The starting design was a 67-residue helical minibinder, modelled with its first and third helices lying against a largely helical patch of a CBS domain-containing protein. All structures and binding effects described here were predicted by computation, and none was measured.

Target sequence: MKISDIMTRNVQVADPQQSIREAAATMARIDSGALLVGEGDRLVGMITDRDIAIRAVAGGLSGDTPLGRIMSGDIHYCFEDEDVQHVARNMADIQMRRLPVLNREKRLVGVVSLGNIASCRDQASSATVLQGVAQAHY

Starting binder sequence: GPPPELPEGREYRKRFAAAVRRLFRAEDSEERREAYEEILSLLEAIKGYVDPAAFKVARRYIDRLGQ

Predicted starting complex, target first:
């Protein structure tokens, strides 16, 4: 079973020139603690509710501040043609609940999450991710 | 909301960062609760001086830390 078989394809992507205000509104609207940041279909970063809390709010940055200033550029991802069990183990190892999915040209094609993996009925993959996520902060 | 005269945002930011570090390093439930309550107090104090959407997201993040 491949990541492309289970991933979410309709990905909301922010632009690095968008404001913190806009990103926060999006996070609230879609009930998500993280947004991918891209230039077109090229992934350039990620911003989380932790980033907003610590870097923006506690850091005293205005809501007009561009996302690029506080986003994380060191992005973990997987490829759409990777095996689900392998990716699940990797997510557990890096303690991530959500991972961007790229094609081999490194263009963003989806997101894989705990929910996707749990639904695939691969108990080994699901158990691996749940164990890792108990300690995750993302 | 917190007055802008909180000695420049620097003191506020130092207190906030310290409280977050205490929360993550807490060894028992009382220490964790105290750190969490301090974070909430600091966040509430700045509410009127920050973007409402950013505040809502920050509050939701902090609430999850208190779980």
């Amino acid at each position: 079973m491949k990541i492309s078989d289970i991933m979410t394809r309709n990905v909301q992507v922010a632009d690095p020139q968008q404001s913190i205000r806009e990103a926060a509104a999006t996070m609230a609207r879609i009930d998500s603690g993280a947004l991918l940041v891209g230039e077109g279909d090229r992934l350039v970063g990620m911003i989380t509710d932790r980033d907003i809390a610590i870097r923006a709010v506690a850091g005293g940055l205005s809501g007009d501040t561009p996302l690029g200033r506080i986003m994380s550029g060191d992005i973990h991802y997987c490829f759409e043609d990777e095996d689900v069990q392998h990716v699940a183990r990797n997510m557990a190892d890096i303690q991530m609940r959500r991972l961007p999915v790229l094609n081999r040209e490194k263009r963003l094609v989806g997101v894989v999450s705990l929910g996707n993996i749990a639904s695939c009925r691969d108990q080994a993959s699901s158990a691996t991710v749940l164990q890792g996520v108990a300690q995750a902060h993302y | 909301g917190p007055p802008p005269e909180l000695p420049e945002g620097r003191e506020y930011r130092k207190r906030f960062a310290a409280a977050v570090r205490r929360l993550f390093r807490a060894e028992d439930s009382e220490e964790r609760r105290e750190a969490y309550e301090e974070i909430l107090s600091l966040l509430e104090a700045i509410k009127g001086y920050v973007d409402p959407a950013a505040f809502k997201v920050a509050r939701r993040y902090i609430d999850r830390l208190g779980q």

From binder helix 1, Arg13 rested on target Gly59, Phe16 on Ile54 and Ala58, Val20 on Ile54, and Phe24 on His137. The binder's loop residue Asp51 lay against target Gly63 and formed a salt bridge with Arg21. In helix 3, binder Ala53 touched target Ala24, binder Val57 sat among target Ala24, Met27, Asp49 and Ile52, and binder Ala58 met target Ala53 and Val57. Further along, binder Arg60 paired with target Asp31 and hydrogen-bonded to the backbone of Met27 and Ser32. Binder Tyr61 covered target Asp49, Arg50 and Ala53, with a hydrogen bond to Arg50, and binder Arg64 formed a salt bridge with Asp49.

In round 1, the binder mutation Val50→Glu was predicted to weaken binding severely. This loop valine had only grazed target Val57, yet with glutamate the binder could not be placed reliably. The likely cost was that of bringing a charge, which needs water or a polar partner, up against a nonpolar surface. The starting design remained the current lead.

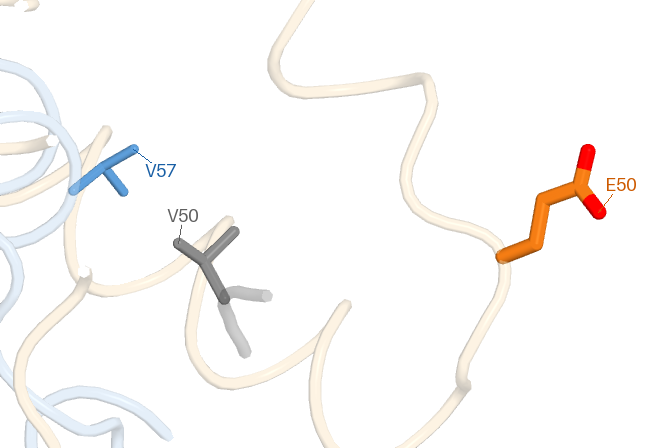
Val50→Glu near target Val57, with the variant laid onto the earlier pose; the old side chain is gray, the new one orange and target residues blue. Dashes in these pictures mark polar contacts in a single prediction; the text goes by what most predictions agree on, which may be fewer bonds.

Round 2 introduced Ala54→Leu in helix 3, and predicted affinity rose. Alanine had made only faint contact with target Ile20, Ala24, Ile52 and Val57, whereas leucine packed against both isoleucines. The longer side chain probably filled hydrophobic space that a methyl group left open, outweighing the loss of packing between binder Ala53 and target Ala24. This variant became the current lead.

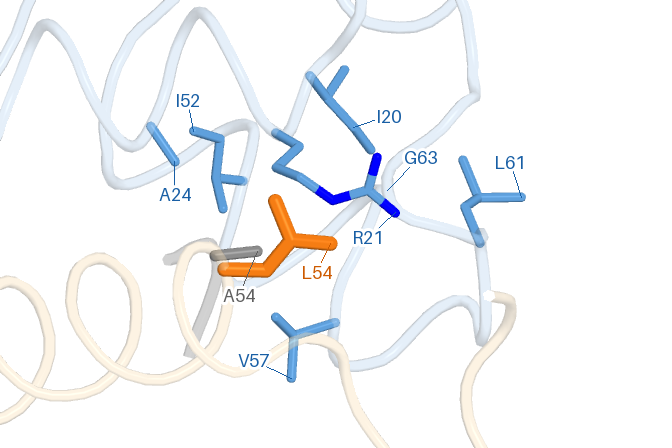
Ala54→Leu among target Ile20, Arg21, Ala24, Ile52, Val57, Leu61 and Gly63.

Ala53→Leu, in round 3, left predicted affinity about the same. This helix 3 alanine had brushed target Arg21 and Ala24, and leucine settled on Ala25 instead. Contact with so small a side chain apparently added little, and the mutation was not kept.

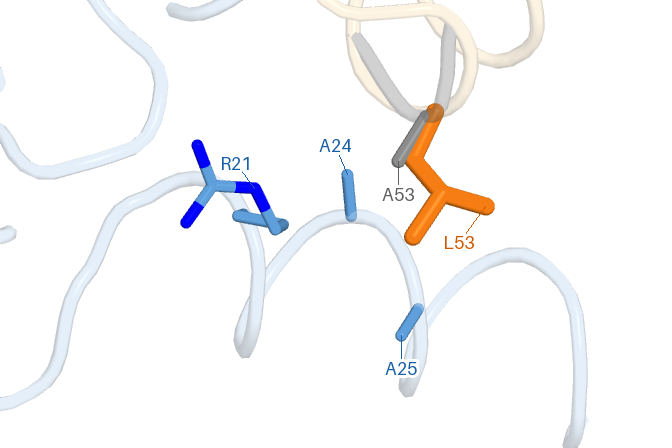
Ala53→Leu beside target Arg21, Ala24 and Ala25.

In round 4, Pro3→Thr was computed to be neutral. The proline, in the binder's N-terminal loop, had leaned on target Ser62, while threonine found no lasting partner. That peripheral contact therefore seemed dispensable, and the current lead was unchanged.

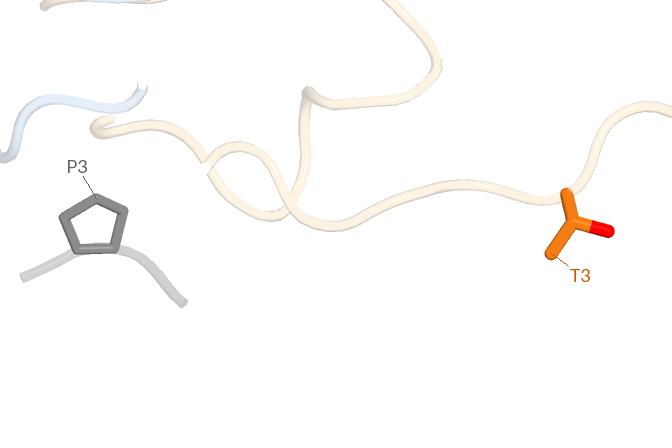
Pro3→Thr, with the old binder laid onto the new pose and no target residue close enough to draw.

Round 5 tested Lys56→Met, with no appreciable effect on predicted binding. Lysine had reached from helix 3 to target Ala28, which methionine only skimmed. Exchanging the charge for a nonpolar chain offered no evident advantage here, and lysine stayed.

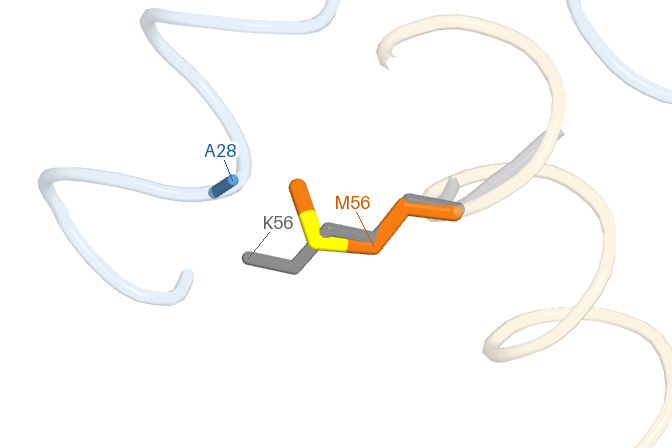
Lys56→Met next to target Ala28.

Round 6 combined Leu54→Tyr/Ala58→Gly, and predicted affinity held roughly level. Tyrosine kept the packing on target Ile20 and Ile52, extended to Ala56, Val57, Leu61 and Gly63, and hydrogen-bonded to the backbone of Ala56 and Leu61. Glycine retained only glancing contact where alanine had packed on target Ala53 and Val57. Elsewhere, binder Tyr12, Ile46 and Val50 gained contacts with target Ala58, Val57 and Gly60, respectively. A gain from the ring may have been offset by glycine's lost packing and poor helix propensity, but neither mutation was tested alone. The pair was set aside.

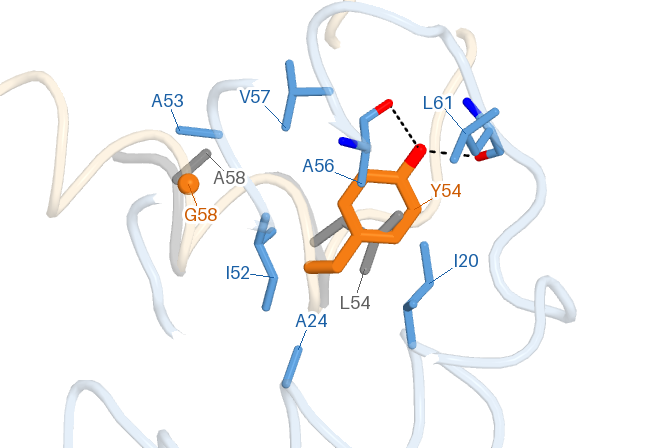
Leu54→Tyr/Ala58→Gly with target Ile20, Ala24, Ile52, Ala53, Ala56, Val57 and Leu61.

In round 7, Phe24→Glu in helix 1 was computed to be favorable. Phenylalanine had scarcely reached target Arg50, whereas glutamate packed against it and formed a salt bridge. Binder Tyr61 lost its hydrogen bond to that arginine and its contact with target Ala53, so the charge pair was presumably worth more than the contacts given up. Glu24 joined Leu54 in the current lead.

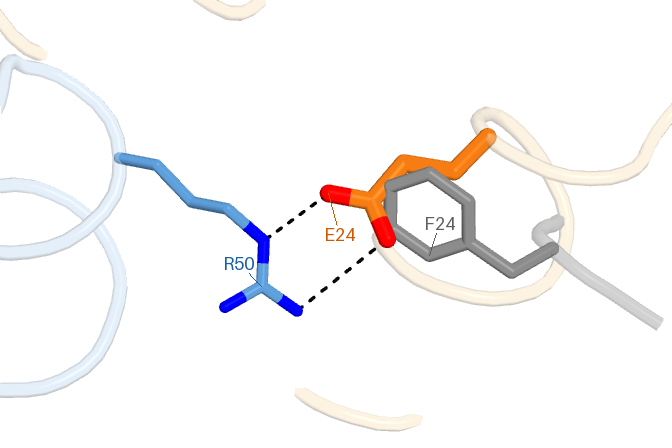
Phe24→Glu facing target Arg50.

With Phe16→Trp/Tyr61→Glu in round 8, predicted affinity fell steeply. Binder Phe16 had lain on target Ile54 and Ala58, and Tyr61 on target Asp49 and Arg50, but the variant had no dependable binding pose. Glutamate may have been repelled by Asp49, and tryptophan may have been too bulky for its site. The two effects could not be separated, and neither mutation was retained.

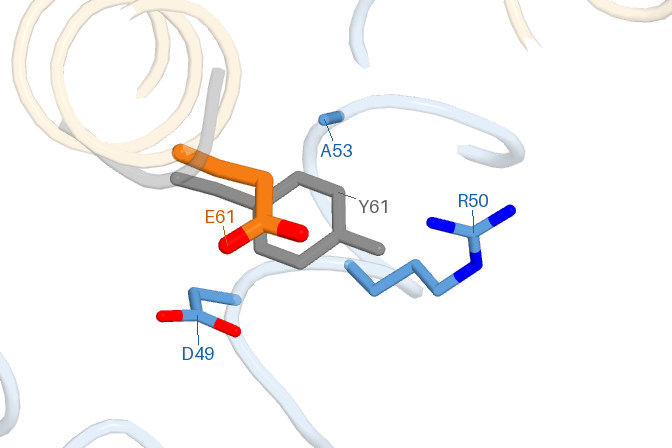
Tyr61→Glu with target Asp49, Arg50 and Ala53.

Leu6→Met, in round 9, made essentially no difference to predicted binding. Neither side chain engaged the target consistently from this N-terminal loop position, and the current lead kept its leucine.

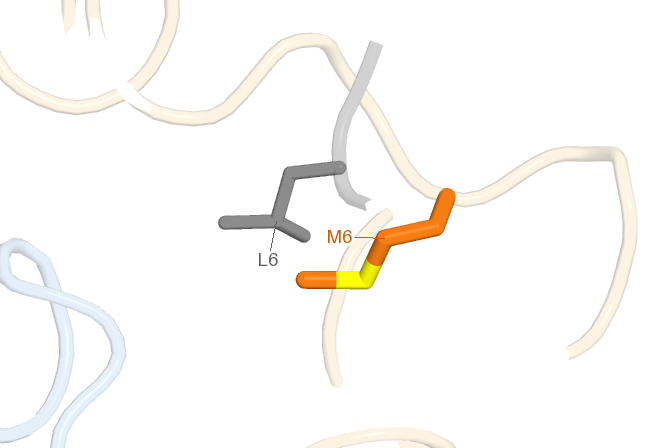
Leu6→Met, with the old binder superimposed on the new pose and no target residue within drawing range.

In round 10, Leu54→Gln/Tyr61→Ile was computed to be strongly unfavorable. Leucine had packed on target Ile20 and Ile52, and tyrosine on Asp49 and Arg50; with both replaced, the binder's placement became uncertain. A polar amide plausibly suited the isoleucines poorly, and a short, branched side chain may not have covered the surface that the tyrosine ring did. Either change could have dominated, and the variant was dropped.

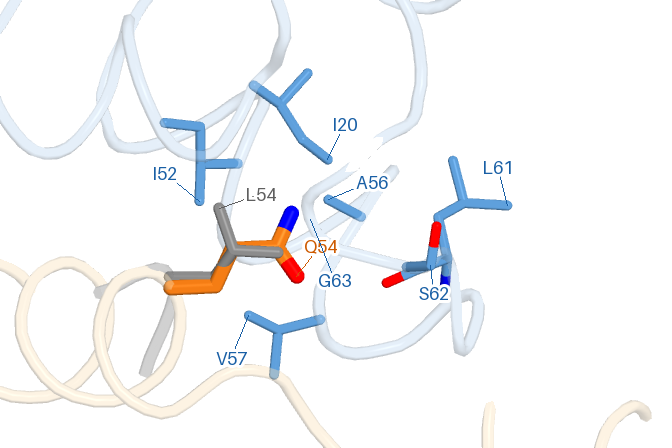
Leu54→Gln, with the variant laid onto the earlier pose, among target Ile20, Ile52, Ala56, Val57, Leu61, Ser62 and Gly63.

Round 11 tested Tyr61→Gln alone, which was predicted to weaken binding. Glutamine touched target Asp49 and Arg50 just as tyrosine had, so the contacts did not explain the decline. A broad, rigid ring may cover these residues better than a flexible chain does. Tyrosine was retained.

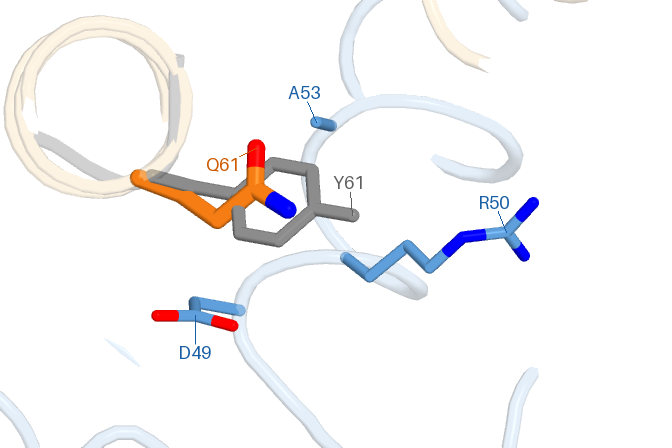
Tyr61→Gln beside target Asp49, Arg50 and Ala53.

Leu6→Ser/Ala53→Tyr, in round 12, was predicted to strengthen binding. Position 6 had no stable target contact before or after. At position 53, alanine's light touch on target Arg21 and Ala24 gave way to tyrosine packing across Ala24 and Ala25. Binder Arg13 also gained a hydrogen bond to the backbone of target Ala58 and contact with Gly60, while target Val57 gained packing from binder Phe16 and lost it from binder Ala58. A ring lying over the small alanines was a plausible source of the gain, although its share was not isolated. Both mutations entered the current lead.

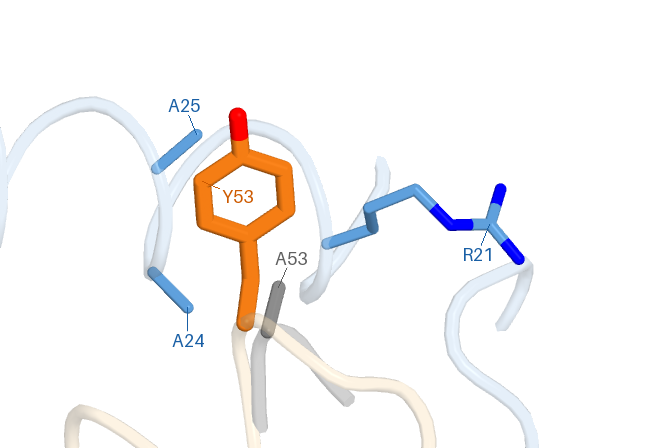
Ala53→Tyr with target Arg21, Ala24 and Ala25.

Round 13 paired Phe16→Trp/Leu54→Val, and predicted affinity fell. Tryptophan preserved phenylalanine's packing on target Val57 and Ala58 and added a hydrogen bond to the backbone of target Ala53, which binder Tyr61 also touched again. Valine still met target Ile20 and Ile52. The contacts thus gave no clear reason for the loss, though valine may have filled its space less fully or tryptophan fitted less comfortably. The current lead stood.

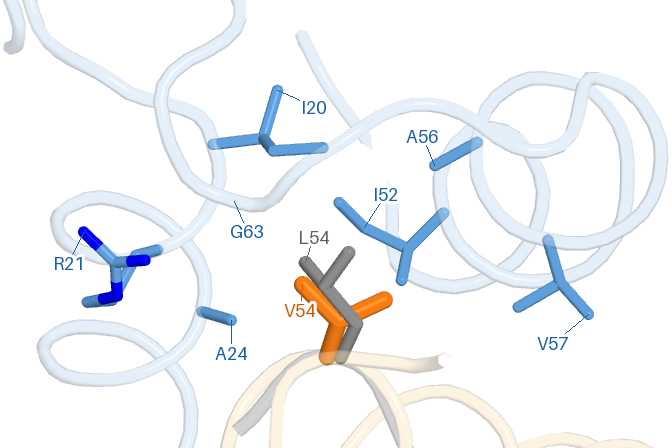
Leu54→Val among target Ile20, Arg21, Ala24, Ile52, Ala56, Val57 and Gly63.

In round 14, Val50→Met left predicted binding much as it was. Both side chains packed on target Val57, suggesting that this loop position had room for a longer nonpolar residue. Binder Arg60 gained a salt bridge with target Asp49 but no longer packed on Asp31, and binder Glu24 lost its packing on target Arg50. Methionine was not carried forward.

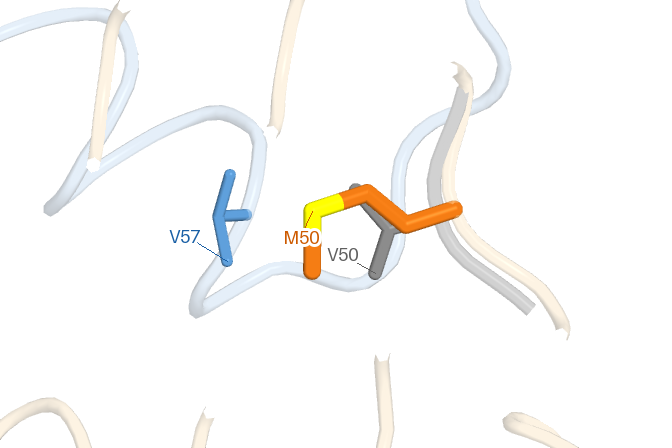
Val50→Met next to target Val57.

Ile46→Leu, in round 15, was computed to be about neutral. Either isomer only grazed target Val57 from helix 2, which probably gave its shape little influence. Binder Arg60 again traded packing on target Asp31 for a salt bridge with Asp49, and the current lead was kept.

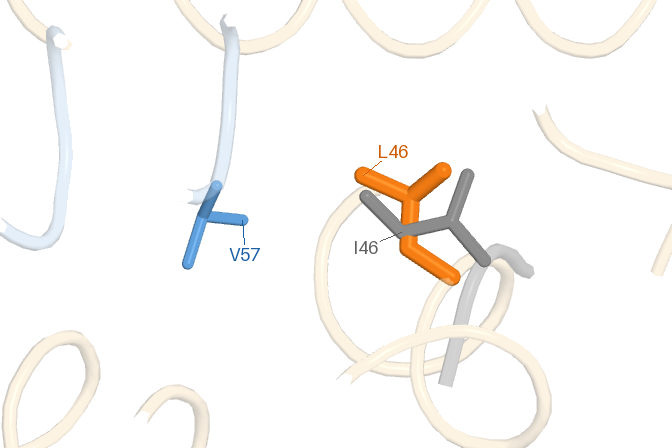
Ile46→Leu near target Val57.

Round 16 introduced Phe16→Asn/Tyr61→Lys, and predicted affinity fell sharply. Asparagine replaced phenylalanine's packing on target Val57 and Ala58 with a hydrogen bond to the Ala58 backbone. Lysine kept contact with target Asp49 and Arg50, reached Ala53 and formed a salt bridge with Asp49. The binder also shifted: its Arg13 lost hold of target Ala58 and Gly60, which were taken up by binder Tyr12 and Gly1, respectively. The new polar bonds apparently could not make up for the two aromatic rings, whose separate contributions were unresolved. The variant was discarded.

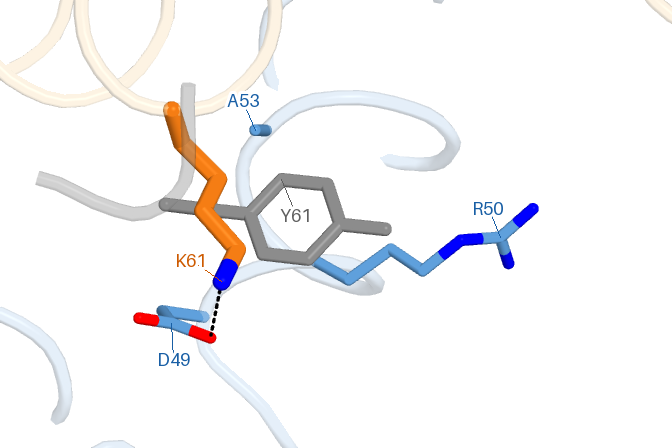
Tyr61→Lys with target Asp49, Arg50 and Ala53.

The best design overall was the round 12 variant, carrying Leu6→Ser/Phe24→Glu/Ala53→Tyr/Ala54→Leu. Its predicted affinity was far above that of the starting design, and its interface was modelled with confidence.

Final binder sequence: GPPPESPEGREYRKRFAAAVRRLERAEDSEERREAYEEILSLLEAIKGYVDPYLFKVARRYIDRLGQ

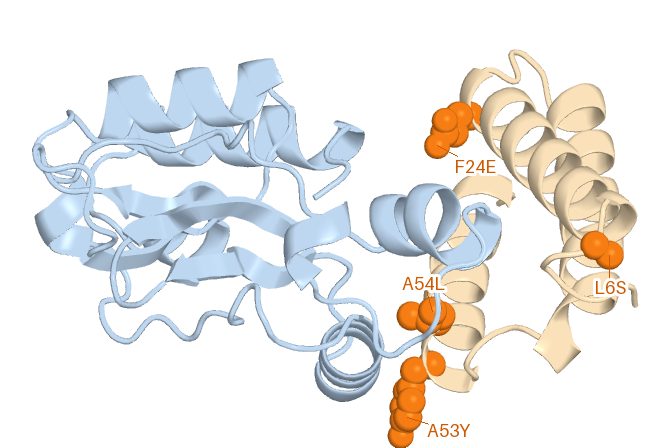
The whole final complex, with the target pale blue, the binder pale orange and side chains that differ from the start as orange spheres.

Taken together, the predictions favored a nonpolar center flanked by complementary charges. On binder helix 3, this meant a sizeable hydrophobic residue such as leucine at position 54, against target Ile20 and Ile52, and tyrosine at 61, over target Asp49 and Arg50. Tyrosine at 53 probably helped by covering target Ala24 and Ala25. Binder Val57, never varied, and Ala58 completed this face. On helix 1, the predictions favored glutamate at 24, opposite target Arg50, and supported keeping phenylalanine at 16, against target Val57 and Ala58, although that position was only changed alongside others. Binder Asp51, Arg60 and Arg64 paired with target Arg21, Asp31 and Asp49, while binder Arg13 and Val20 held target Ala58 and Ile54; none of these was tested by mutation.

The predictions argued against an acidic residue at binder position 50, where valine and methionine both served, and against variants that gave up Phe16 or Tyr61, even when they gained hydrogen bonds or a salt bridge. Smaller or polar replacements for Leu54 also called for caution, though valine and glutamine appeared only in double mutants. The single mutations at binder positions 3, 6, 46 and 56 made little predicted difference.